The target is a plasmid stabilization protein, or possibly one domain of it: MLKYFLHPAAEKELSRIPLKEQGRIIEKLQELCRFSHPLQHQKVIKLGGKEYEEFRLRVGDYRIKFIFRKPSFIFITHVQHRQVGY

The starting nanobody, numbered sequentially along its chain, is: QVKLEESGGGLVQAGGSLRLSCAASGSTVSSLLMGWFRQAPGKEREFVADIFPGSGITYYADSVKGRFTIYRDNYKNTVYLQMNSLKPEDTAVYYCNAIDVERSRQYWGQGTQVTVSS

Co-folded model of the target and the binder:
């Protein structure tokens, strides 16, 4: 239903995470993509304060930020550990 | 600051073709999520096509797949929308859009009118 793509910066951030956690994040992104809208997933919230619509998916200690482009694709902008304030 | 200038709109008969251009300044088009949206009178602005930073993967609205092609020329710092087999339903103001993820900014052009007569 949805499709996801990673910004090169997010791809780099993901590559620095231990392989087991990378697998968990990928599995959760695939789970998210089974919906037709990001907010149908209970671990997704909409973020405010940006010039564009931004969302966040929680996966354990990781936070995945993304942009939703209607009708069907997700552009992953960041993959960050919750203790990193970036 | 990114600035976007659209051009190439006009009046064309159904079945015809147009090519829209979006010239960018202030950043390179290959580093931005570049796209086209359109808005017909009385309707909400709708997605037409995207081209992804880096990889150049493209994505299209179902209504334009097979008829429209988005591509970029990194040397001219310009993104194009080739529109073939135009229909009256394609009549709209077409807007170029850019998202700069690193700066958390979104930019819009002023729009270019496309009118397809039956």
């Amino acid at each position: 239903m949805l499709k996801y793509f990673l910004h090169p910066a997010a791809e780099k951030e993901l590559s620095r995470i231990p392989l087991k956690e990378q697998g968990r994040i990928i599995e959760k992104l695939q789970e998210l993509c089974r919906f037709s809208h990001p907010l149908q997933h209970q671990k997704v919230i909409k973020l405010g304060g940006k010039e564009y619509e931004e969302f966040r998916l929680r996966v354990g200690d990781y936070r995945i930020k993304f942009i939703f482009r209607k009708p069907s694709f997700i552009f992953i902008t960041h993959v960050q550990h919750r203790q990193v304030g970036y | 600051q990114v600035k976007l200038e659209e051009s190439g709109g006009g009046l064309v008969q159904a079945g015809g073709s147009l090519r829209l251009s979006c010239a960018a300044s202030g950043s390179t088009v290959s580093s931005l999520l570049m796209g086209w949206f359109r808005q017909a009178p009385g309707k909400e602005r709708e997605f037409v096509a995207d081209i992804f930073p880096g990889s150049g993967i493209t994505y299209y609205a179902d209504s334009v797949k097979g008829r429209f092609t988005i591509y970029r020329d990194n040397y001219k710092n310009t993104v194009y929308l080739q529109m073939n087999s135009l229909k009256p339903e394609d009549t709209a103001v077409y807007y170029c859009n850019a998202i700069d993820v690193e700066r958390s900014r979104q930019y819009w052009g002023q729009g270019t009118q496309v009118t397809v007569s039956s």

Every structure and binding outcome here is a prediction, with no experimental measurement behind it.

True or false: the nanobody variant with D50P, S104R and R105K is predicted to bind less tightly than the starting sequence?

Result: False; it is predicted to bind more tightly and becomes the parent sequence. In CDR2, P50 stays against target F73 but gives up aspartate's salt bridge to target R69, which gains a hydrogen bond from nanobody Q106. In CDR3, K105 keeps the salt bridge to target E51, while R104 trades a hydrogen bond to target K50 for an awkward spot near the positive charges of target K50 and K65. These contacts don't readily explain the gain.

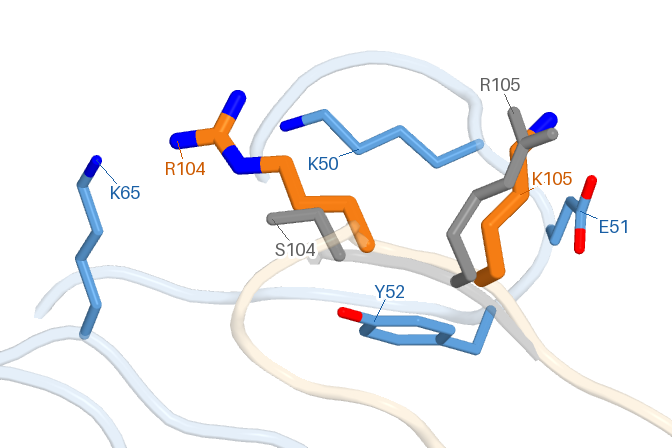
S104R and R105K near target K50, E51, Y52 and K65, with old side chains gray, new ones orange and target residues blue. In every panel, a dashed line is a polar contact in that particular model; only those that persist from model to model count as bonds in the text.

Does F52T favour or disfavour predicted binding?

Result: It strongly favours predicted binding, and joins the parent sequence. The CDR2 phenylalanine lay against target F5, F73 and F75. Threonine touches only F75, but nanobody L33 now reaches target F73. A bulky ring may have crowded this aromatic patch, with the smaller side chain letting its neighbours settle in.

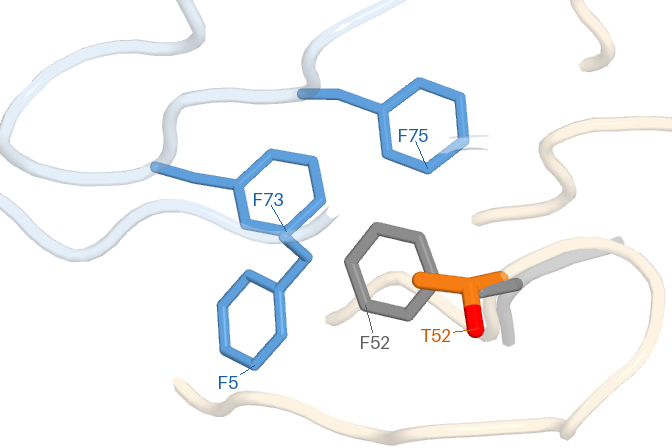
F52T beside target F5, F73 and F75.

Is it correct to say that the P50D, P53W, K105R variant outperforms the parent sequence in predicted binding?

Result: Incorrect; it falls far short and is dropped. D50 and R105 form salt bridges with target R69 and E51, respectively. However, position 50 and nanobody L33 both lose target F73, and W53 leaves target F75 for H7 and P8. The added charge pairs apparently cannot make up for a looser hold on the aromatic patch.

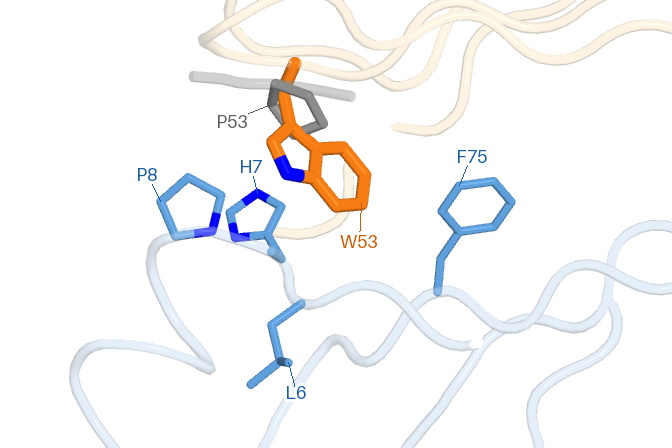
P53W near target H7, P8 and F75.

If the parent sequence acquired G54T, N97Q and V101D, which way would predicted binding move?

Result: Sharply downward, most likely, so the edits are discarded. No reliable binding pose emerges. In the parent sequence, G54 grazes target P8, N97 hydrogen-bonds to target R69, and V101 rests on target H7 and T77. Lengthening the asparagine or putting a charge in the valine's place could each be costly, but the effects can't be separated.

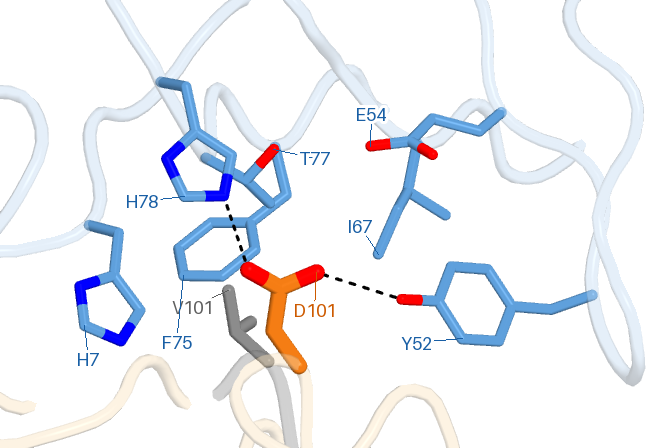
V101D near target H7, T77 and H78.

What's the verdict on Q106E?

Result: Neutral. Predicted binding is about the same, and the parent sequence stays. At this CDR3 position, glutamate turns a hydrogen bond with target R69 into a salt bridge and still touches target Y52. It also loses glutamine's contacts with target E51, including hydrogen bonds involving the backbone, so gain and loss plausibly cancel.

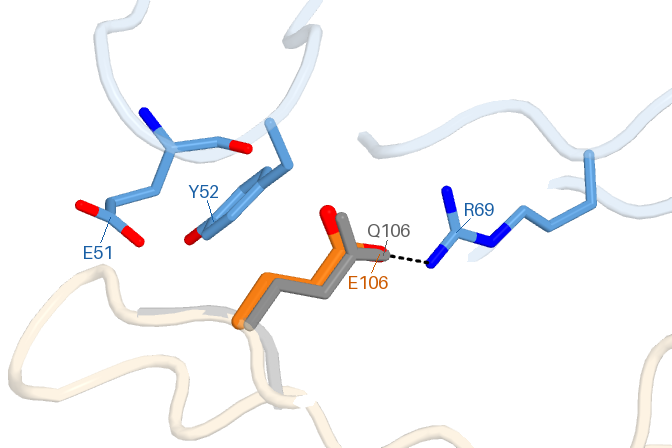
Q106E among target E51, Y52 and R69.

Does the S30N, I57A, Q106E variant gain or lose predicted affinity?

Result: It gains predicted affinity, and all three edits enter the parent sequence. E106 makes the same trade as before, and CDR1 position 30 has no lasting target contact either way. A57 still meets target F5, which nanobody T52 now reaches too. Since Q106E alone was neutral, the other edits probably matter, perhaps because trimming position 57 lets CDR2 sit closer.

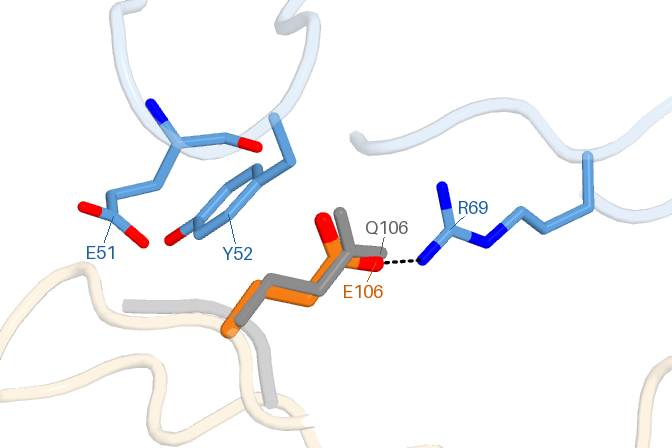
Q106E beside target E51, Y52 and R69.

True or false: the L33S, G54L, A57S variant is predicted to bind less tightly than the parent sequence?

Result: True, predicted binding is weaker, and the edits are left behind. In CDR1, S33 keeps target F75 but loses F73. S57 lets go of target F5, and nanobody T52 and P53 come off target F75. L54 does settle against target P8, and the framework gains contacts with target K70 and P71. Still, small polar serines seem a poor match for a cluster of phenylalanines.

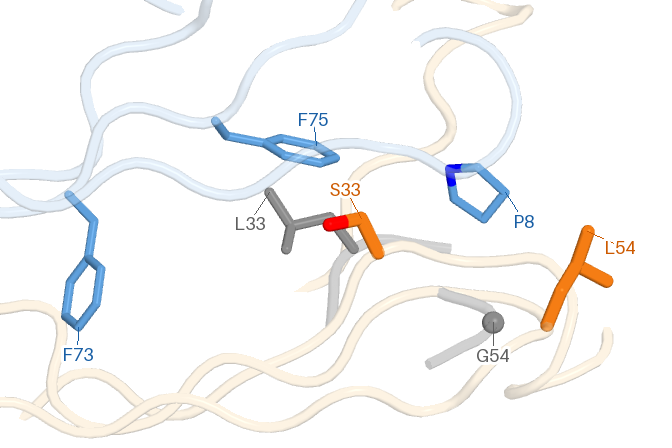
L33S and G54L with target P8, F73 and F75.

Do L33F, R104L and E106L together favour or disfavour predicted binding?

Result: They strongly disfavour predicted binding and are not kept. In the parent sequence, R104 now forms a salt bridge with target E54, and E106 with target R69. The leucines remove both, although L106 makes a backbone hydrogen bond to target E51. F33, despite its size, loses target F73. Both the charged and the aromatic parts of the site appear less well served.

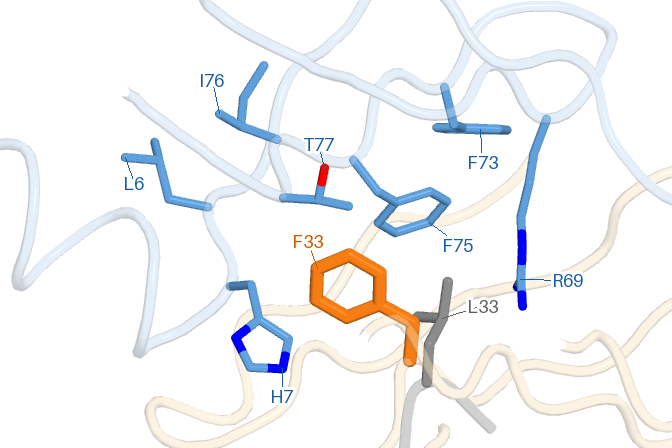
L33F near target F73 and F75.

Would it be right to expect the P53L, G54F, K105R variant to outperform the parent sequence?

Result: No; its predicted binding is far weaker, so it is set aside. P53 sat against target P8 and F75, whereas L53 finds no stable contact. F54 leans on target P8, and R105 preserves the salt bridge to target E51. Rigid proline followed by flexible glycine may give CDR2 a shape that larger residues disturb.

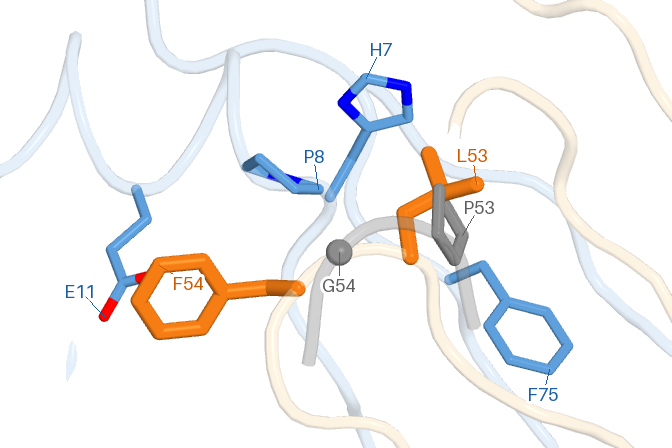
P53L and G54F near target P8 and F75.

Suppose the parent sequence takes on P50Y, G54V and R104G: where does predicted binding go?

Result: Downward, most likely, and the parent sequence stands. Y50 touches target F73 and hydrogen-bonds to target R69, but nanobody framework residue F47 loses both partners, so the tyrosine may simply displace a useful neighbour. V54 rests on target P8. G104 gains a backbone hydrogen bond with target E51 while giving up the salt bridge to target E54.

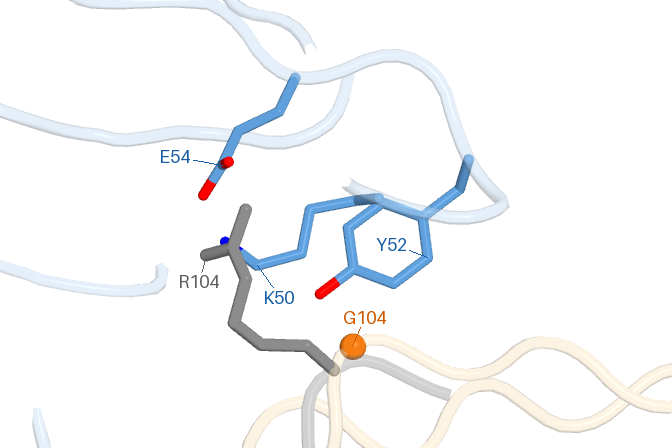
R104G near target K50, Y52 and E54.

What's the verdict on L33V, Y59R and V101Y?

Result: Unfavourable, with much weaker predicted binding; none is retained. The shorter V33 no longer reaches target F73. In CDR2, R59 keeps target K3 and F5 but loses tyrosine's contact with target F73 and its hydrogen bond to target S72. Y101 adds a hydrogen bond to target H7 and touches target H78, apparently too little to offset those losses.

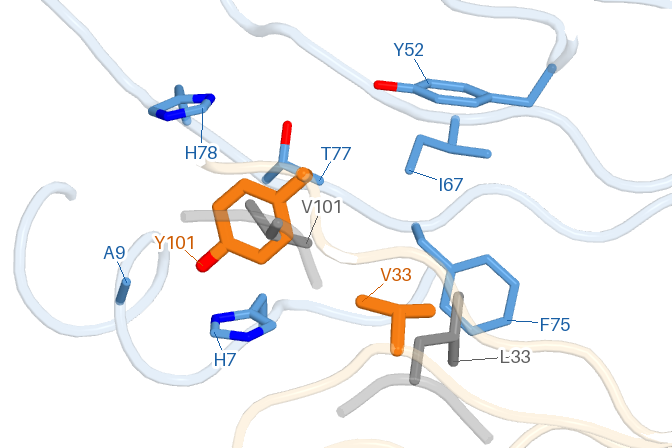
L33V and V101Y with target H7, F75, T77 and H78.

Is predicted affinity gained or lost with L33F, T52D and K105L?

Result: Much predicted affinity is lost, no dependable pose is found, and the variant is dropped. In the parent sequence, L33 and T52 cover target F5, F73 and F75 between them. Aspartate would bring a charge onto that nonpolar surface, and L105 cannot pair with target E51 as lysine does. Either could contribute, as could the bulk of F33.

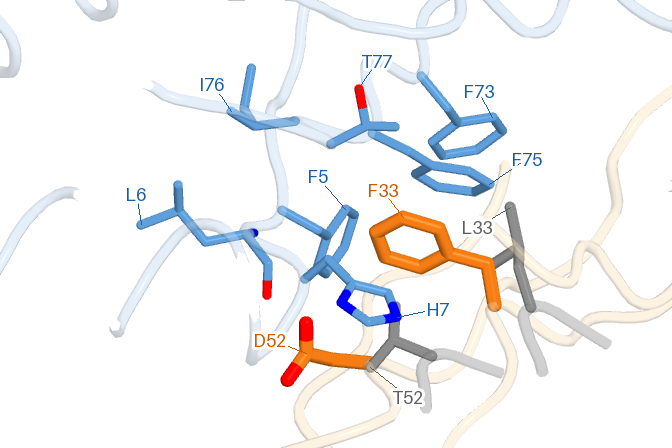
L33F and T52D near target F5, F73 and F75.

True or false: the P53F, G54D, N97Y variant is expected to bind less tightly than the parent sequence?

Result: True, predicted binding is far weaker, and it goes no further. There is no trustworthy pose to read contacts from. The edits replace the compact proline-glycine pair beside target P8 and put a large ring where N97 hydrogen-bonded to target R69. Crowding is a reasonable guess.

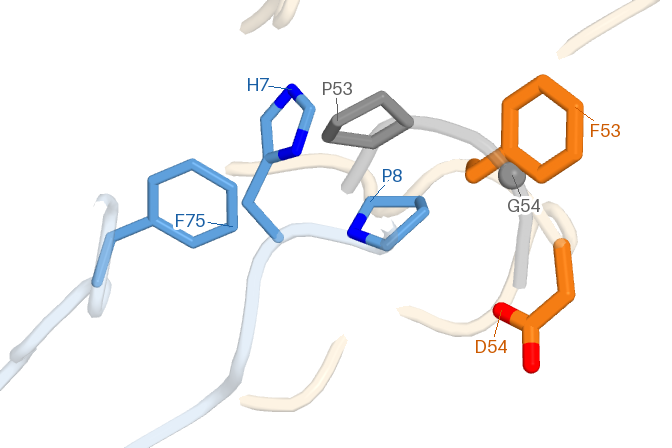
P53F and G54D near target H7, P8 and F75, with the variant laid onto the earlier design's pose.

Does the combination of P50Y, K105T and E106Y help or hurt predicted binding?

Result: It hurts predicted binding badly and is not adopted. Here too the pose is uncertain. Threonine and tyrosine cannot make the salt bridges that K105 and E106 form with target E51 and R69, and Y50 adds bulk where proline meets target F73. Which change matters most is unresolved.

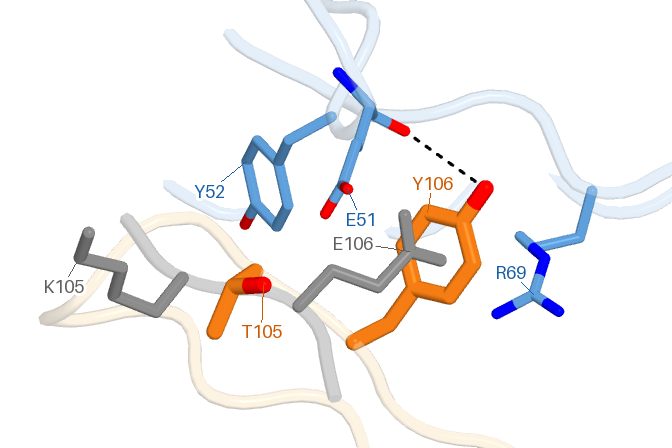
K105T and E106Y near target E51, Y52 and R69.

Is it fair to say that the I99M, V101T, E106H variant beats the parent sequence in predicted binding?

Result: No; it underperforms by a wide margin and is discarded. In CDR3, M99 keeps isoleucine's contacts with target Y52 and I67 and extends to target F75, while T101 adds a hydrogen bond to target H7. But H106 loses target Y52 and the bridge to R69, nanobody T52 and P53 lose target F75, and L33 loses target F73. The longer methionine may be intruding on their space.

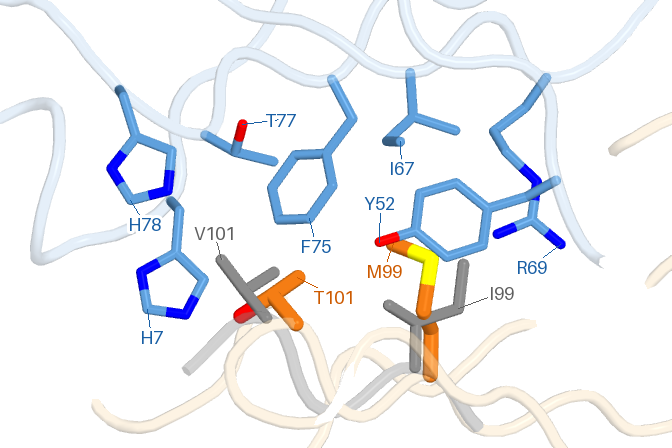
I99M and V101T near target H7, Y52, I67, F75 and T77.

If L33I, R104W and E106Y were added to the parent sequence, which way would predicted binding move?

Result: Steeply downward, most likely, so they are left out. The complex cannot be modelled with confidence. Large aromatics replace the residues that paired with target E54 and R69, which probably suits this charged region poorly. Isoleucine also branches closer to the backbone than leucine and may fit differently against target F73 and F75.

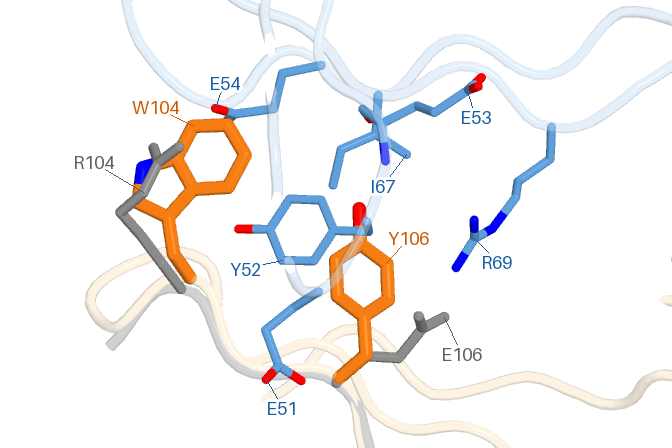
R104W and E106Y near target Y52, E54 and R69, with the variant laid onto the earlier design's pose.

What's the verdict on P50D, R104S and K105R, which restore the starting residues at those positions?

Result: Unfavourable, with far weaker predicted binding, and the parent sequence is kept. D50 regains its salt bridge to target R69, but nanobody F47 loses R69 and L33 loses target F73. S104 touches target K50 instead of pairing with E54, and R105 only brushes target E51. This agrees with the earlier gain from the opposite edits, though it again singles none of them out.

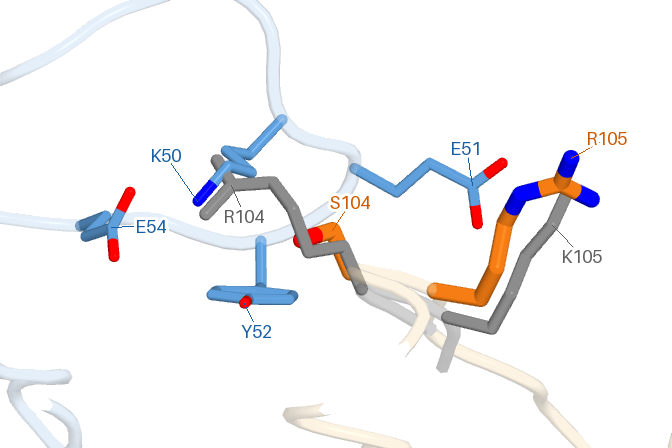
R104S and K105R near target K50, E51, Y52 and E54.

The best design overall carries S30N, D50P, F52T, I57A, S104R, R105K and Q106E. It has a confidently modelled interface and is predicted to bind far better than the start: QVKLEESGGGLVQAGGSLRLSCAASGSTVNSLLMGWFRQAPGKEREFVAPITPGSGATYYADSVKGRFTIYRDNYKNTVYLQMNSLKPEDTAVYYCNAIDVERRKEYWGQGTQVTVSS

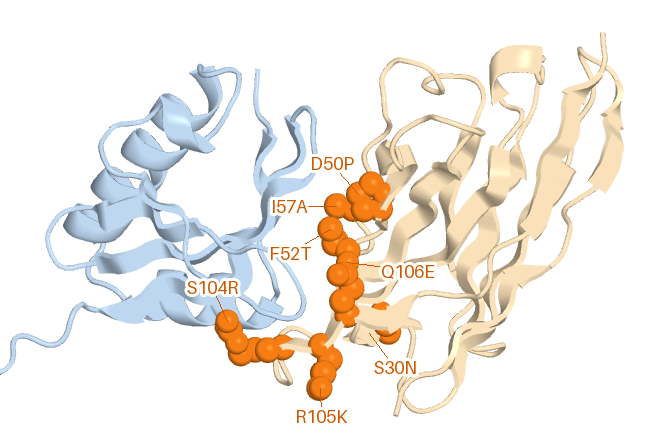
The final complex, with the target pale blue, the nanobody pale orange and side chains that differ from the start as orange spheres.

The predictions favour a binder that covers the target's strand residues F5, F73 and F75 with closely fitting, uncharged side chains. The clearest lesson is at nanobody position 52, where small threonine does far better than phenylalanine. Around it, the favoured set is leucine at 33, prolines at 50 and 53, glycine at 54 and alanine at 57, with F47 and Y59 supplying aromatic contacts. In CDR3, the branched nonpolar I99 covers target Y52 and I67, and V101 meets target H7 and T77.

Beside that patch, the predictions favour complementary polar groups: R104 for target E54, K105 for target E51, and N97 and E106 for target R69, although glutamine did about as well at 106. They argue against added bulk or negative charge at positions 50 and 52 to 54, replacing L33, and swapping the CDR3 charges for greasy side chains. Most of that evidence comes from combined edits, but it consistently suggests that an extra salt bridge or hydrogen bond is not worth loosening the fit against target F73 and F75.